User: How does an antibody grip a surface where greasy helical side chains lie right beside acidic and basic ones? That is the problem at this site on an ArsR family transcriptional regulator.

Target: MSFADLVTADIRLVILKALAEDQGYSANESILQEILGLFGHTVTRDRVRTELGWLEEQGLVTVGDTAGIKVARITGRGIDVSTGAARVDGIKRPRPRA

Starting antibody Fv: VH: QVQLQESGPGLVAPSQSLSITCTVSGFSLEVYAVNWVRQPPGKGLEWLGMITYQDVTKYNSALKSRLSISKDNSKSQVFLKMNSLHTDDTARYYCARLGEFGFDYWGQGTTVTVSS VL: DIVLTQSPASLSASVGETVTITCRASGNVRSFLAWYQQKQGKSPQLLVYYARNLEDGVPSRFSGSGSGTQYSLKINSLQPDDFGSYYCQHIWGNATFGGGTKLEIK

Reply: It has to cover the nonpolar patches while finding partners for the charges it buries. All structures and binding changes here are computed predictions, not measurements. Numbering is sequential along each chain, and each design is compared with the template, the best design so far.

User: Light-chain Gly93, in CDR-L3, only grazes target Leu38. Tell me if Gly93 to Asp compromises binding.

Reply: Yes, predicted binding is badly compromised, so the starting design remains the template. No reliable pose emerges to explain it. A carboxylate may be unwelcome beside leucine, or the loop may need glycine's flexibility.

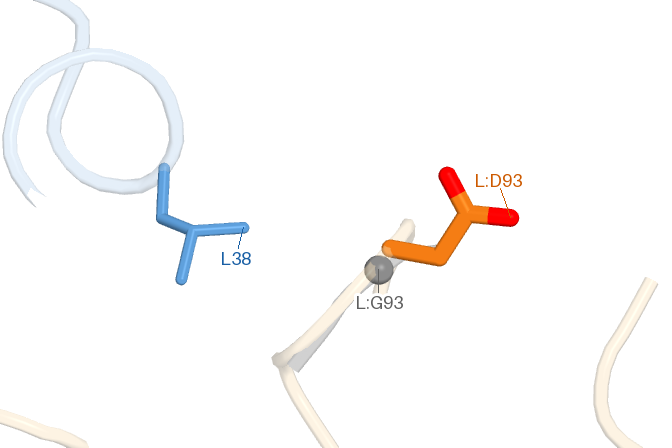
Light-chain Gly93 to Asp near target Leu38, with the old side chain gray, the new one orange and target residues blue. In every panel, a dashed line is a polar contact in that particular model; a bond that most other predictions lack is treated as absent in the text.

User: Heavy-chain Glu100, in CDR-H3, forms a salt bridge with target Lys92 but lies close to target Asp10. Gain, loss or no change from Glu100 to Thr?

Reply: A predicted gain, and this becomes the template. The threonine hydrogen-bonds to both Asp10 and Lys92 and rests against target Leu13, although light-chain Asn53 loses its hydrogen bond to target Arg97. A small, neutral hydroxyl probably suits this spot because it can partner either charge and repels neither.

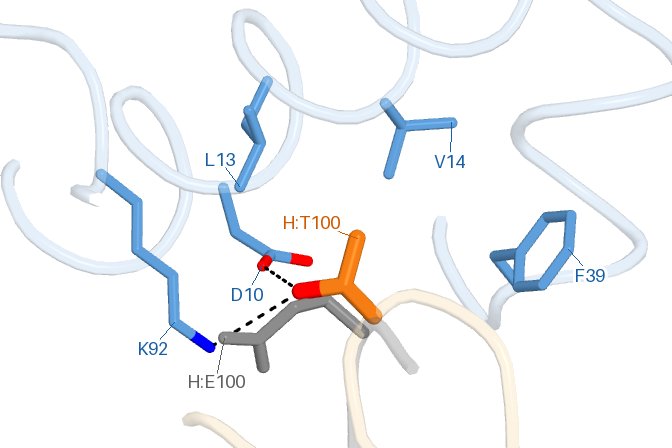
Heavy-chain Glu100 to Thr, with target Asp10, Leu13 and Lys92.

User: In this template, light-chain Phe32 lies against target Ile35 and Phe39, light-chain Asn53 brushes target Lys17 and Glu21, and light-chain Glu55 pairs with target Arg97. Explain what Phe32 to Ile, Asn53 to His and Glu55 to Asp together do to binding.

Reply: They greatly enhance predicted binding, and all three are carried forward. The isoleucine keeps both nonpolar contacts, the histidine hydrogen-bonds to Glu21, and the aspartate forms a salt bridge with target Arg95. Heavy-chain Thr100 also settles against target Asp10, and heavy-chain Phe101 against target Val14. The loops may fit more closely overall, but no single swap can take the credit.

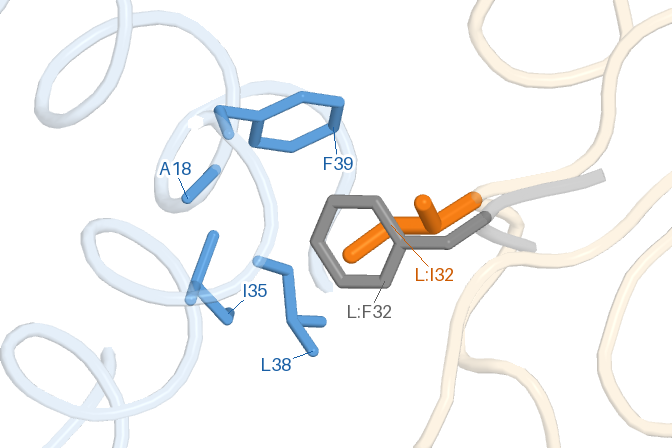
Light-chain Phe32 to Ile, with target Ala18, Ile35, Leu38 and Phe39.

User: Heavy-chain Thr52 touches target Gly40, light-chain Arg52 pairs with target Glu21, and light-chain Ile91 contacts target Leu38 and Phe39. Does a version with Thr52 to Gly, Arg52 to Asn and Ile91 to Met bind better than the template?

Reply: No, it is predicted to be a far poorer binder. The glycine and asparagine make no lasting contact, and the methionine only skims target Glu21 and Gln23. The pose shifts, and CDR-H1 and CDR-H2 lose contacts with target Phe3, Leu6 and Val7. Giving up a salt bridge and nonpolar packing together plausibly unseats the antibody.

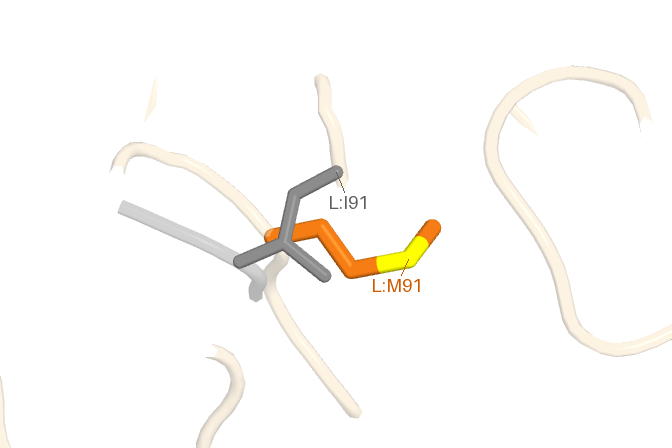
Close-up of light-chain Ile91 to Met.

User: Heavy-chain Phe101 sits against target Leu13, Val14, Lys17 and Phe39. Light-chain Ile32 touches target Ile35 and Phe39, and light-chain Tyr50 touches target Lys17, Glu21 and Phe39. Tell me if Phe101 to Arg, Ile32 to Leu and Tyr50 to His compromise binding.

Reply: Yes, severely in the prediction, and the template stands. No pose is trustworthy, so the cause is uncertain. All three original residues meet Phe39, and putting charged or more polar groups around that ring could disrupt a shared hydrophobic cluster.

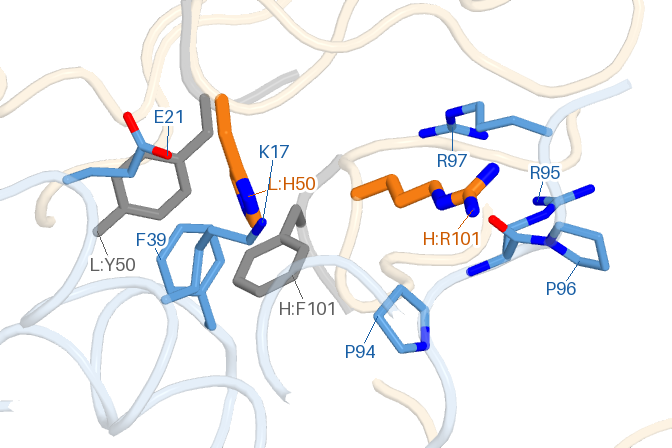
Light-chain Tyr50 to His and heavy-chain Phe101 to Arg, with target Lys17, Glu21, Phe39 and Arg95.

User: Heavy-chain Gln54 lies against target Thr42 and hydrogen-bonds to its backbone. Light-chain Ile32 covers target Ile35 and Phe39, while light-chain Tyr49, in the framework, has no consistent contact. Gain, loss or no change from Gln54 to Leu, Ile32 to Arg and Tyr49 to Glu?

Reply: A large predicted loss. The antibody docks differently: the arginine pairs with target Glu21, the leucine grazes target Ser26, Thr66 and Arg73, and the glutamate brushes target Leu38. Leucine's side chain cannot hydrogen-bond and arginine suits a greasy patch poorly, so either could undermine the original pose.

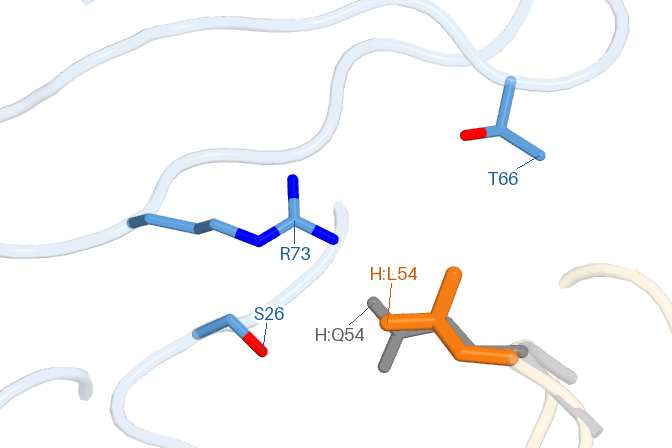
Heavy-chain Gln54 to Leu, with target Ser26, Thr66 and Arg73.

User: Heavy-chain Tyr53 contacts target Val7 and His41, hydrogen-bonding to the latter. Heavy-chain Thr100 bridges target Asp10 and Lys92, and heavy-chain Tyr105 just reaches target Arg95. Explain what Tyr53 to Glu, Thr100 to Lys and Tyr105 to Phe do to binding.

Reply: They sharply impair predicted binding and leave no dependable pose. Two neutral residues that both pack and hydrogen-bond become charged, which may be costly, but this design cannot apportion the blame.

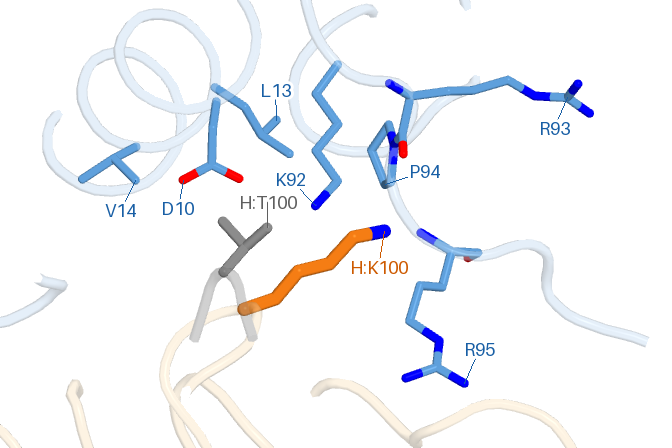
Heavy-chain Thr100 to Lys, with target Asp10, Leu13, Lys92 and Arg95.

User: Heavy-chain Leu98 rests on target Phe39, light-chain Tyr50 spans target Lys17, Glu21 and Phe39, and light-chain Leu54 has no regular contact. Is the version with Leu98 to Phe, Tyr50 to Arg and Leu54 to Thr a better binder than the template?

Reply: No, it is expected to bind far more weakly. Without a credible pose, I can only suggest that the larger ring crowds Phe39 or that arginine covers it less well than tyrosine does.

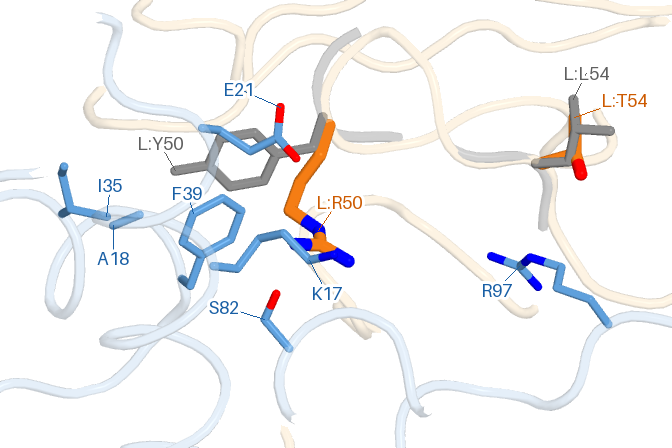
Light-chain Tyr50 to Arg and Leu54 to Thr, with target Lys17, Glu21, Phe39 and Arg97.

User: Three residues around target Phe39 change here: heavy-chain Phe101, which also meets target Leu13, Val14 and Lys17; light-chain Tyr50, which meets Lys17 and target Glu21; and light-chain Ile91, which meets target Leu38. Tell me if Phe101 to Tyr, Tyr50 to Glu and Ile91 to Val compromise binding.

Reply: Yes, modelled binding falls steeply. The new tyrosine contacts Lys17 and hydrogen-bonds to the backbone of target Arg95. The glutamate forms salt bridges with Lys17 and target Arg97 but sits near Glu21, and the valine hardly reaches Leu38. None of the three now packs against Phe39, and the added polar contacts apparently cannot make up for that.

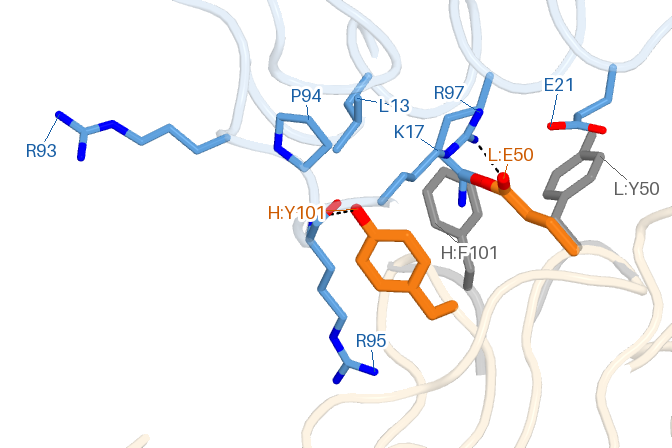
Heavy-chain Phe101 to Tyr and light-chain Tyr50 to Glu, with target Leu13, Lys17, Glu21, Arg95 and Arg97.

User: Heavy-chain Thr100 hydrogen-bonds to target Asp10 and Lys92 and touches target Leu13. Gain, loss or no change from Thr100 to Lys alone?

Reply: A predicted loss. The lysine gives up those contacts and ends up near the like charge of target Arg95. With glutamate also scoring below threonine, either charge seems to meet a repelling neighbour here. The drop is smaller than when heavy-chain Tyr53 and Tyr105 change too, suggesting that one or both of those swaps add harm.

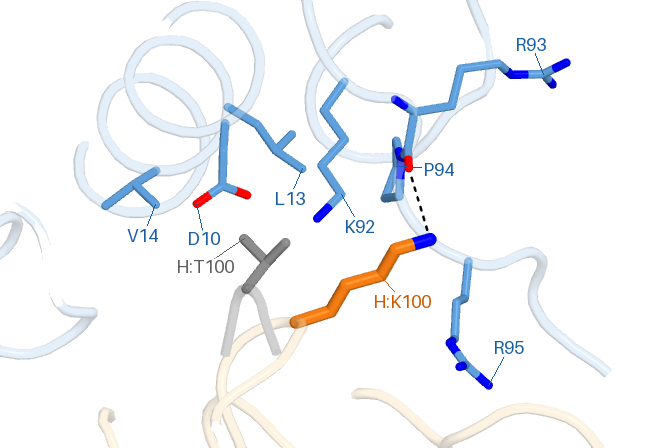
Heavy-chain Thr100 to Lys, with target Asp10, Lys92 and Arg95.

User: Light-chain Tyr50 lies across target Lys17, Glu21 and Phe39. Explain what Tyr50 to Arg does to binding by itself.

Reply: It strongly impairs predicted binding. The arginine forms a salt bridge with Glu21 but leaves Lys17 and Phe39. Heavy-chain Phe101 also loses target Val14 and Phe39, and light-chain Ile32 loses target Ile35. The tyrosine ring probably supports the surrounding packing, which fits the poor predictions for designs with histidine or glutamate here.

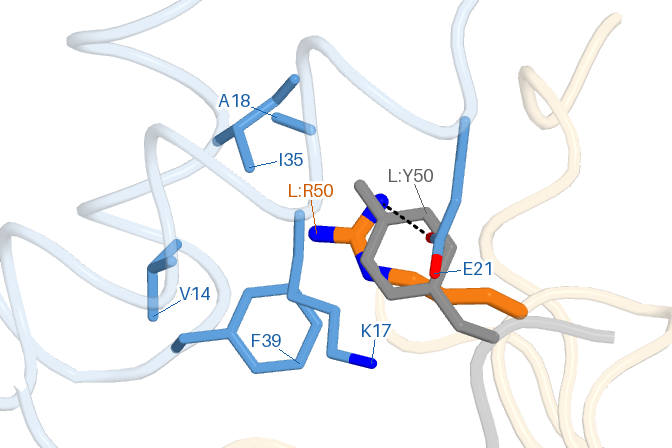
Light-chain Tyr50 to Arg, with target Val14, Lys17, Glu21, Ile35 and Phe39.

User: Back to heavy-chain Thr100, between target Asp10 and Lys92 and beside target Leu13. Is the Thr100 to Phe version a better binder than the template?

Reply: No, it is a much poorer one in the prediction. The ring packs against target Leu13, Val14 and Lys17, but both hydrogen bonds disappear. Heavy-chain Phe101 already covers those residues in the template, so a second ring may compete for space while leaving Asp10 and Lys92 without their partner.

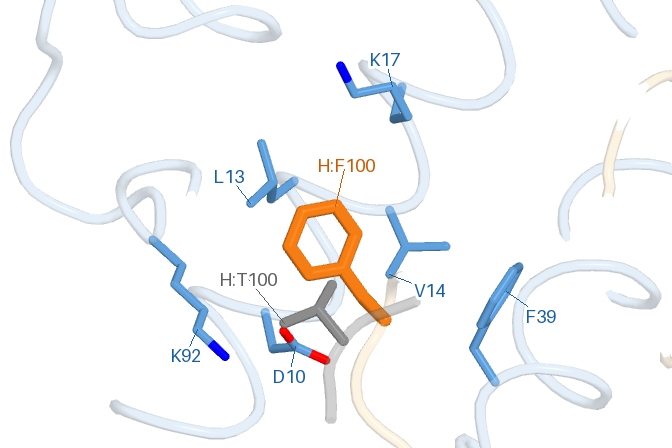
Heavy-chain Thr100 to Phe, with target Asp10, Leu13, Val14, Lys17 and Lys92.

User: Light-chain Trp92, in CDR-L3, leans on target Glu34 and Leu38. Tell me if Trp92 to Ala compromises binding.

Reply: No, predicted binding is about the same, and the template keeps its tryptophan. The alanine still touches Leu38, although the Glu34 contact goes and light-chain Ile91 loses Leu38. The large ring seems to contribute little.

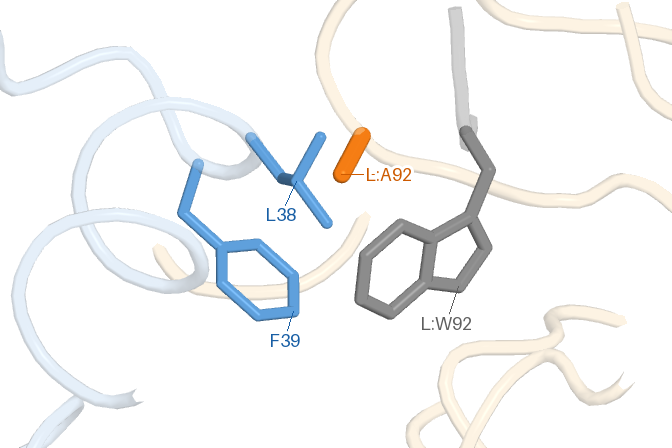
Light-chain Trp92 to Ala, with target Leu38 and Phe39.

User: Heavy-chain Gln54, in CDR-H2, touches target Thr42 and hydrogen-bonds to its backbone. Gain, loss or no change from Gln54 to Arg?

Reply: A loss, as modelled. The arginine leaves Thr42 and comes close to target Arg47, while light-chain Arg52 now lies near target Arg97. Trading a hydrogen bond for charge repulsion is the likely cost.

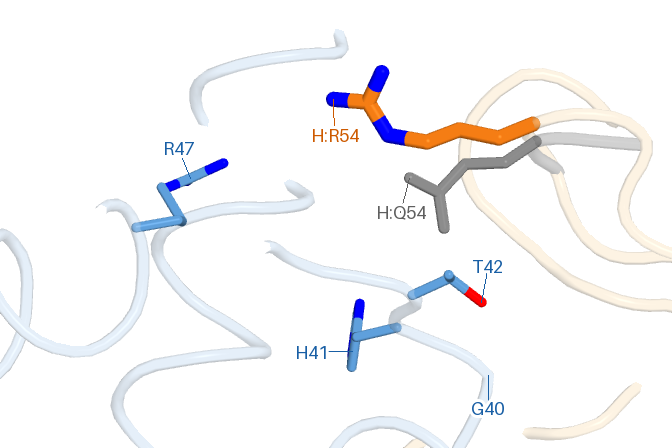
Heavy-chain Gln54 to Arg, with target His41, Thr42 and Arg47.

User: Heavy-chain Val31 contacts target Phe3 and Leu6, heavy-chain Gln54 holds target Thr42, and light-chain Asp55 pairs with target Arg95. Explain what Val31 to Trp, Gln54 to Ser and Asp55 to Glu do to binding.

Reply: They greatly weaken predicted binding, and no convincing pose remains to show why. Tryptophan may be too bulky against the target's first helix, and serine too short to reach Thr42.

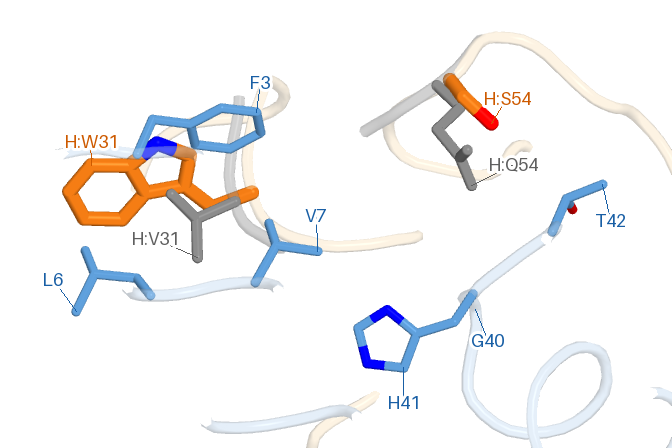
Heavy-chain Val31 to Trp and Gln54 to Ser, with target Phe3, Leu6, Val7 and Thr42.

User: Which design is best overall?

Reply: The one with heavy-chain Glu100 to Thr and light-chain Phe32 to Ile, Asn53 to His and Glu55 to Asp. It is predicted to bind far better than the start, with a confidently modelled interface.

Its sequence: VH: QVQLQESGPGLVAPSQSLSITCTVSGFSLEVYAVNWVRQPPGKGLEWLGMITYQDVTKYNSALKSRLSISKDNSKSQVFLKMNSLHTDDTARYYCARLGTFGFDYWGQGTTVTVSS VL: DIVLTQSPASLSASVGETVTITCRASGNVRSILAWYQQKQGKSPQLLVYYARHLDDGVPSRFSGSGSGTQYSLKINSLQPDDFGSYYCQHIWGNATFGGGTKLEIK

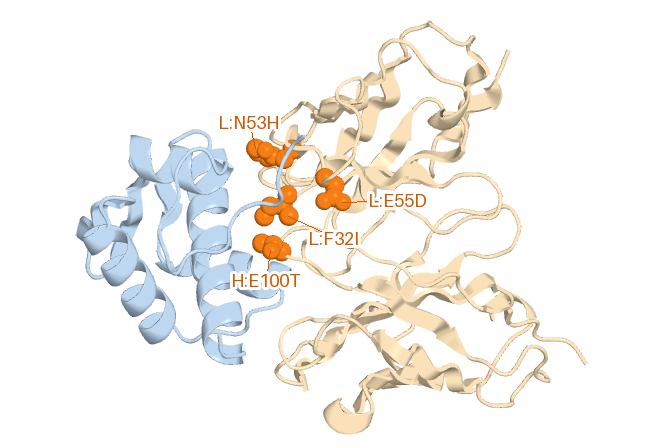
The whole final complex, with the target pale blue, the binder pale orange and the side chains that differ from the start as orange spheres.

User: What does this target want from a binder?

Reply: The predictions favor a nonpolar cluster around target Phe39: rings at heavy-chain Phe101 and light-chain Tyr50, flanked by aliphatic heavy-chain Leu98 and light-chain Ile32 and Ile91. Heavy-chain Val31 and Tyr53 extend the packing to target Phe3, Leu6 and Val7. Of these, only light-chain Tyr50 is tested alone. Outside the cluster, light-chain position 92 tolerates a much smaller side chain.

They also favor matched polar groups: a small neutral hydroxyl at heavy-chain 100 between target Asp10 and Lys92, and a neutral amide at heavy-chain 54 for the backbone of target Thr42. In the best design, light-chain Arg52 and His53 meet target Glu21, while heavy-chain Asp104 and light-chain Asp55 pair with target Arg95.

They disfavor charge or bulk at heavy-chain 100, arginine at heavy-chain 54, aspartate in place of light-chain Gly93, and trading the packing around target Phe39 for a salt bridge.